A tyrosine on a strand of the target, an Ig-like SoxY domain-containing protein from Hyphomicrobiales, lay where all three binding loops of a 113-residue nanobody met. Each step below changed the best nanobody so far, called the baseline, and was compared with it. All structures were computed, and every verdict on binding came from a prediction of interface quality, not from a measurement.

The target sequence: MLRRMMLRGPMLAAVALAGAAQAAEGMVFGCMPLRAKGEQQIEAYIDGFVPGDYPPSKIESIRVLARFGADVYEFFPEHVKQIELSGGALRIHLLQPLSAGAVAEMRIEGNLAAKKGGEAPMQVWLRNERREARGDVRCTIE

The starting nanobody: QVQLQESGGGLVQPGGSLRLSCAASGTLASIPHLGWYRQAPGKERELVASISLGGNTNYAESVEGRFTISRDNVKNTLYLQMNSLKPEDTAMYYCRDVFGDSWGQGTQVTVSS

Residues are numbered sequentially along each chain, not by an antibody scheme. That central tyrosine was the target's Tyr45. The binder's His33 in CDR1 and Val98 and Phe99 in CDR3 rested against it, while Ser50 in CDR2 formed a hydrogen bond with it. CDR2 also reached the target's Arg138, to which the binder's Thr57 made a hydrogen bond through its backbone.

With His33Val and Asp101Val, the predicted association of the binder with the target deteriorated sharply. His33 had lain against the target's Gly30, Cys31 and Tyr45 and hydrogen-bonded to the Cys31 backbone, whereas Asp101, in CDR3, had no lasting contact. The variant could not be placed reliably on the target. Valine has neither the reach nor the polar atoms of histidine, which suggested an explanation, but the paired substitutions could not be separated.

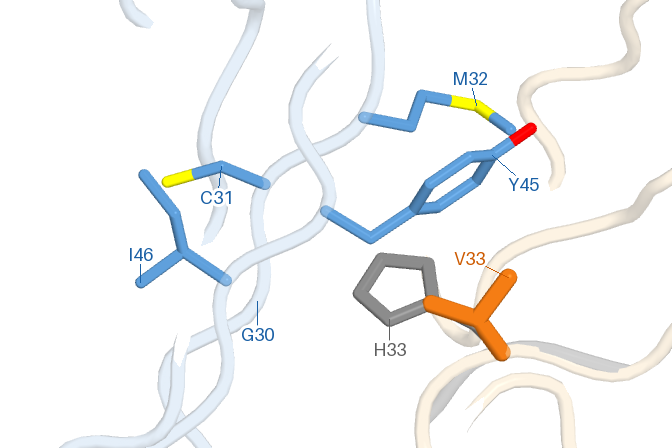
His33Val, laid onto the earlier design's pose beside the target's Gly30, Cys31 and Tyr45, with the old side chain gray, the new one orange and target residues blue. These views use one predicted model apiece and draw its polar contacts as dashes; the description keeps to bonds found in a majority of the models.

When His33Phe was made in the binder, predicted binding went up. Phenylalanine gave up the hydrogen bond but kept the contacts with the target's Gly30, Cys31 and Tyr45 and added Met32. Glycine has no side chain and leaves room for a flat ring to lie against the strand, so a larger, less polar ring probably gained more in packing than it lost in hydrogen bonding. This design became the baseline.

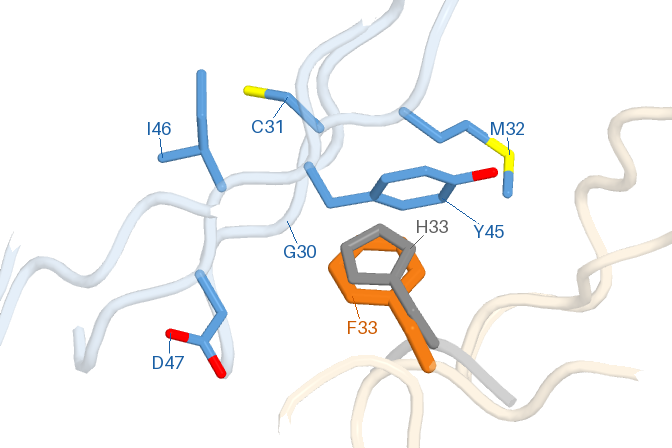
His33Phe among the target's Gly30, Cys31, Met32 and Tyr45.

Ser52Val together with Asn56Tyr was expected to weaken the complex greatly. In the baseline, both CDR2 residues made only glancing contact, Ser52 with the target's Met32, and Asn56 with Met32, Glu119, Arg138 and Thr140. Once they were replaced, no dependable binding arrangement emerged. A light contact does not guarantee spare room, and either larger side chain may have crowded this edge of the site.

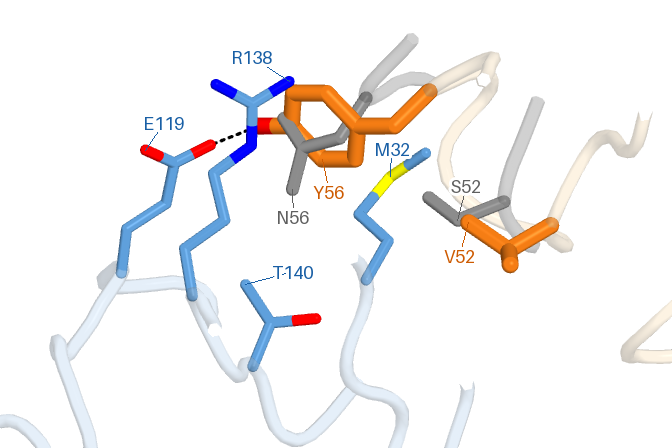
Ser52Val and Asn56Tyr near the target's Met32, Glu119, Arg138 and Thr140.

Phe33Asp and Asn56Phe, applied to the baseline, yielded a far looser predicted binder, with no trustworthy model of the complex. The first substitution put a short, charged side chain where a ring had covered the target's Gly30, Cys31, Met32 and Tyr45. The second put a hydrophobic ring where asparagine had brushed a mostly polar patch. Burying a charge and covering polar groups both tend to be costly, so either could have been responsible.

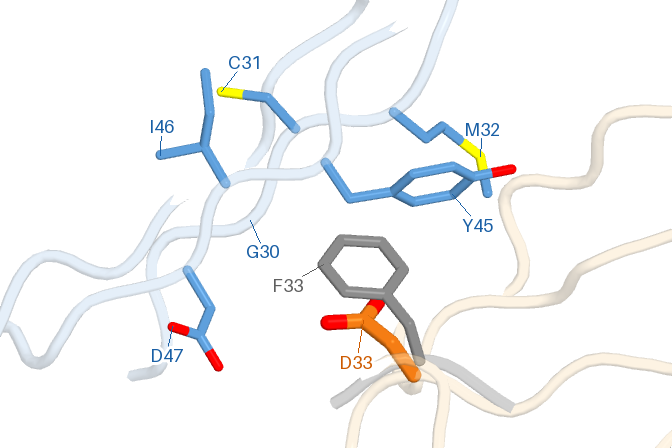
Phe33Asp, laid onto the earlier design's pose by the target's Gly30, Cys31, Met32 and Tyr45.

In the model, Phe33Ile with Leu53Tyr appeared to leave the binder much worse at binding the target. Leu53, in CDR2, had rested on the target's Val28, and the variant's position was too uncertain to tell whether tyrosine could do the same. Isoleucine kept position 33 hydrophobic but traded a flat ring for a branched chain. Shape may therefore have mattered there, although the change at 53 clouded that reading.

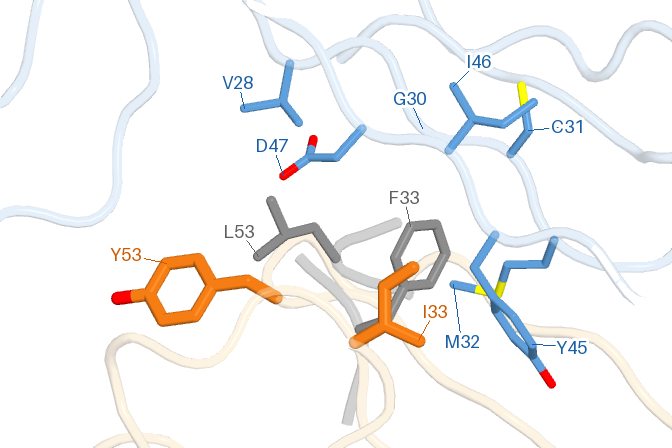
Phe33Ile and Leu53Tyr with the target's Val28, Gly30, Met32 and Tyr45.

With Ser50Tyr and Asp101Glu, the modelled association fell off steeply, and the binder had no well-defined place on the target. Ser50 had both touched the target's Tyr45 and hydrogen-bonded to it. Tyrosine also carries a hydroxyl, but at the far end of a bulky ring, where it could hardly serve the same partner. That seemed the likelier cause, since the change at 101 preserved the charge of a residue without regular contacts, but neither was tested alone.

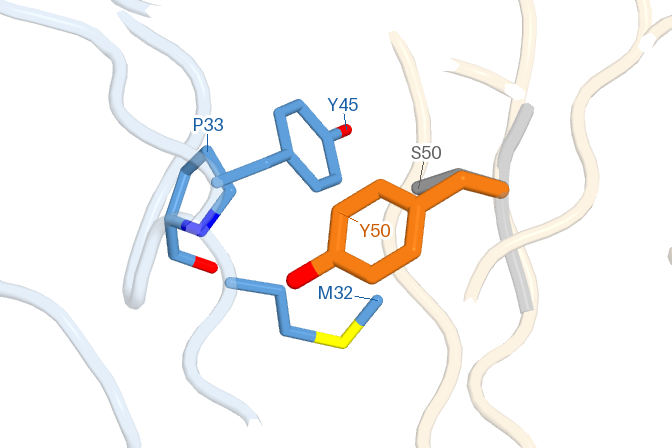
Ser50Tyr, laid onto the earlier design's pose next to the target's Met32, Pro33 and Tyr45.

When Pro32Asn and Phe33Leu were made in CDR1, predicted binding dropped a long way. The binder's Pro32 had leaned on the target's Asp47, next to the patch covered by Phe33, and the variant gave no reliable structure for comparison. Leucine is nearly as large as phenylalanine but is not planar, while removing a proline frees the backbone. Either change might have unsettled the loop.

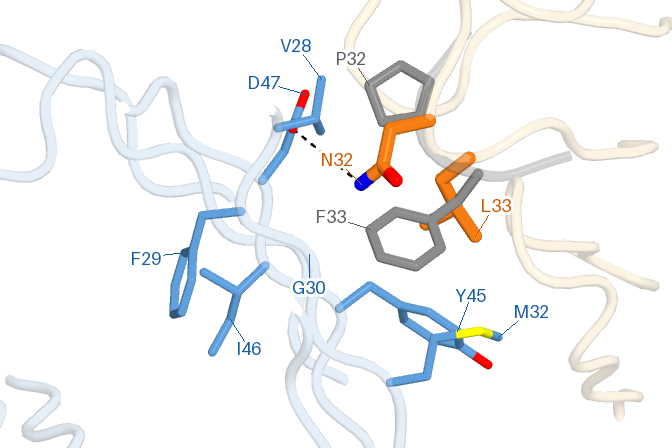
Pro32Asn and Phe33Leu near the target's Val28, Gly30, Tyr45 and Asp47.

Ile51Leu combined with Asn56Ile was expected to make the complex much weaker. The binder's Ile51, in CDR2, had only grazed the target's Met32, and Asn56 had sat loosely by Glu119, Arg138 and Thr140. No convincing complex was found afterward. Like tyrosine and phenylalanine before it, isoleucine removed the small polar amide at 56, which may suit those neighbors. Each of these replacements had come with a second substitution, however, so the pattern was only suggestive.

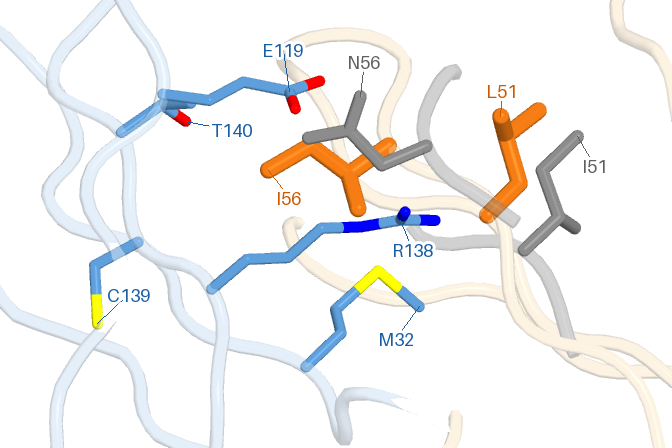
Ile51Leu and Asn56Ile beside the target's Met32, Glu119, Arg138 and Thr140.

Asp101Asn, applied alone, yielded a binder predicted to be about equivalent to the baseline. Neither the acid nor the amide engaged the target consistently, so the charge seemed unimportant. Elsewhere, the model gained hydrogen bonds from the binder's Asn58 to the backbone of the target's Pro33 and Arg35, and between the backbones of the binder's Tyr59 and the target's Lys37. These brought no clear benefit, and the substitution was not kept.

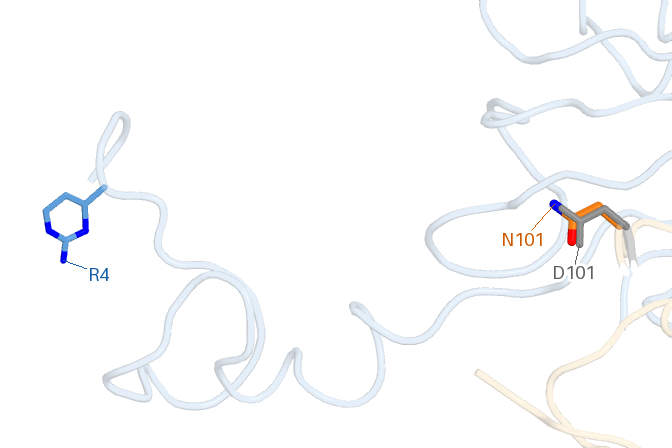
Asp101Asn, shown with the target's Arg4.

In the model, Ser52Phe appeared to leave the binder far less able to bind the target. Serine had just skimmed the target's Met32, and with phenylalanine the binder could no longer be positioned with confidence. A ring beside a methionine can pack well, but only if there is space. This single substitution suggested that there was little, in keeping with the earlier pair that included Ser52Val.

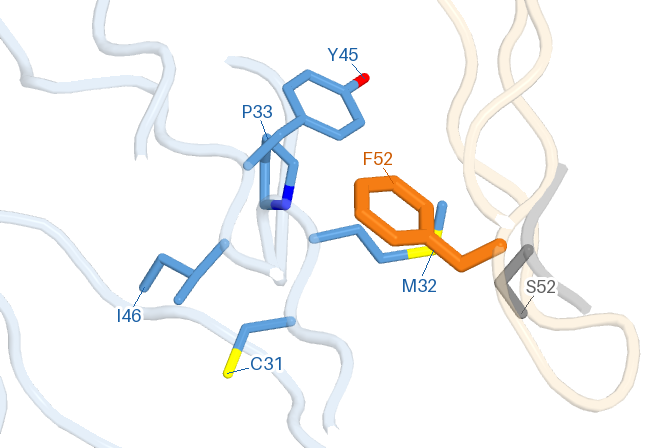
Ser52Phe, laid onto the earlier design's pose near the target's Cys31, Met32 and Pro33.

With Phe33Val, the computed association deteriorated markedly, leaving no credible arrangement of the two chains. Valine was presumably too short to span the target's Gly30, Cys31, Met32 and Tyr45 as the ring had done. Here position 33 changed alone, so hydrophobic character was evidently not enough. A need for a flat ring would also fit the results with aspartate, isoleucine and leucine, and the workable start with histidine.

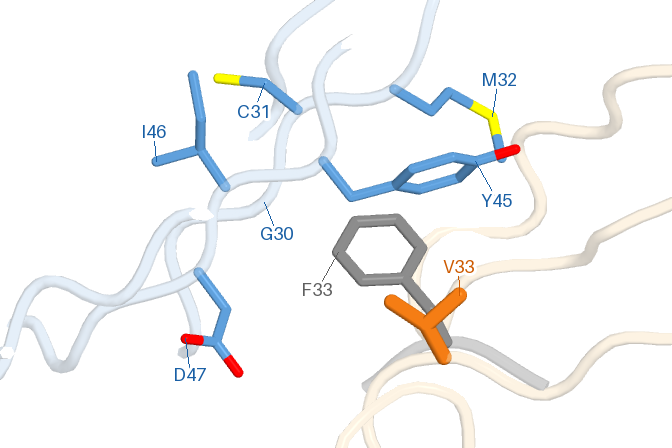
Phe33Val, laid onto the earlier design's pose against the target's Gly30, Cys31, Met32 and Tyr45.

When Phe99Glu was made, predicted binding went down heavily. The binder's Phe99 had bridged two stretches of strand, touching the target's Tyr45, Ile46 and Asp47 on one and Arg63, Val64 and Leu65 on the other. Glutamate might in principle have paired with Arg63, but no reliable complex formed in the model. It probably lost the ring's broad packing while bringing a negative charge close to Asp47.

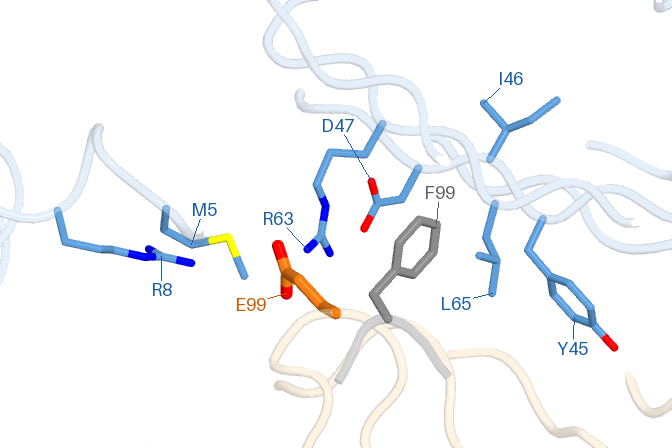
Phe99Glu, laid onto the earlier design's pose among the target's Tyr45, Asp47, Arg63 and Leu65.

Ser30Arg together with Asn58Asp was expected to strengthen the complex. In CDR2, Asn58 had touched the target's Pro33. Aspartate, nearly the same shape but negatively charged, kept that contact and formed a salt bridge with Arg35 in a target loop. Position 30, in CDR1, made no sustained contact as either serine or arginine. The salt bridge was thus the plausible source of the gain, though it was not isolated. Both substitutions entered the baseline.

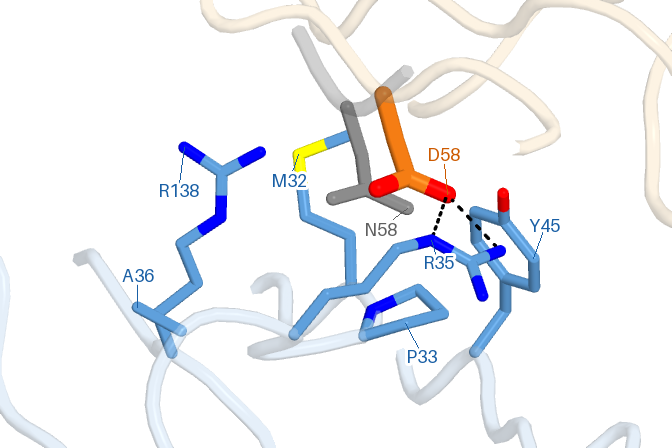
Asn58Asp with the target's Pro33, Arg35 and Arg138.

Pro32Asn and Asp101Thr, applied to this new baseline, yielded a tighter predicted binder. The binder's Pro32 had been touching the target's Val28 and Asp47, and asparagine retained only Val28. The binder's Leu53 also lost its contact with Val28, and Thr101, like aspartate, found no steady partner. The contacts did not explain the gain. Still, Pro32Asn was clearly tolerable here, which pointed to Phe33Leu as the likelier problem in their earlier pairing. Both substitutions were carried forward.

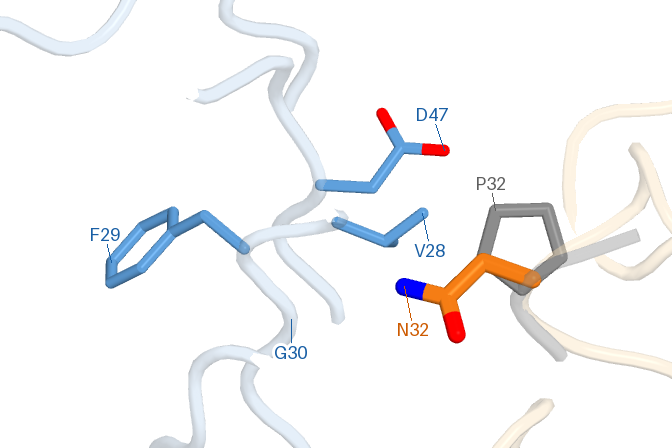
Pro32Asn near the target's Val28, Gly30 and Asp47.

In the model, Val98Ile appeared to leave the binder no better or worse at binding the target. Both side chains lay against the target's Tyr45 from CDR3, and the extra carbon of isoleucine reached no new residue. The baseline kept its valine.

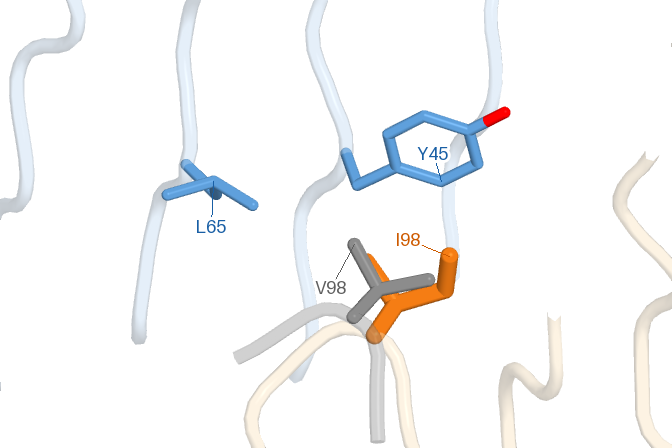
Val98Ile beside the target's Tyr45 and Leu65.

The best design overall carried Ser30Arg, Pro32Asn, His33Phe, Asn58Asp and Asp101Thr. Its interface was modelled with confidence, and it was predicted to bind far better than the starting nanobody. In that model, the binder's framework residue Leu47 also touched the target's Tyr45, and the binder's Asn56 hydrogen-bonded to the target's Glu142.

Its sequence: QVQLQESGGGLVQPGGSLRLSCAASGTLARINFLGWYRQAPGKERELVASISLGGNTDYAESVEGRFTISRDNVKNTLYLQMNSLKPEDTAMYYCRDVFGTSWGQGTQVTVSS

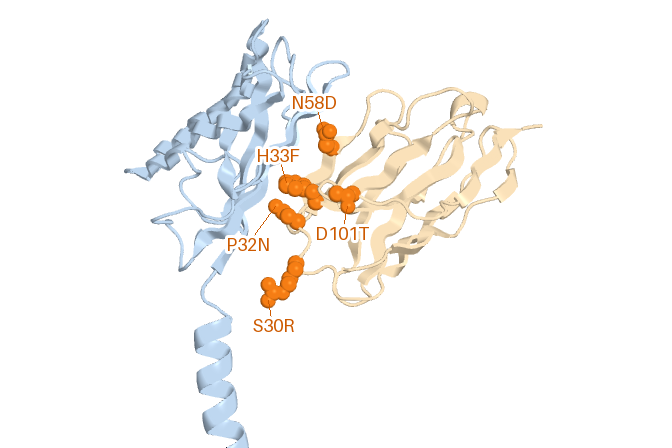
The final complex, with the target pale blue, the binder pale orange and the side chains that differ from the start as orange spheres.

For this target, the predictions favored a binder that surrounded Tyr45 with two aromatic rings, Phe33 lying across the target's Gly30 to Met32 and Phe99 reaching toward Arg63 and Leu65. Valine or isoleucine served equally at binder position 98, and the small hydroxyl of Ser50 supplied a hydrogen bond. At the edge, they favored a small residue at 52 and, less certainly, a polar Asn56 and an acid at 58 facing the target's Arg35. Positions 30 and 101 made no steady contact, and proline was not required at 32. The changes to avoid were loss of the ring at 33, an acid at 99, bulk at 52 and, on evidence from paired substitutions only, bulk at 50 or larger, less polar side chains at 56.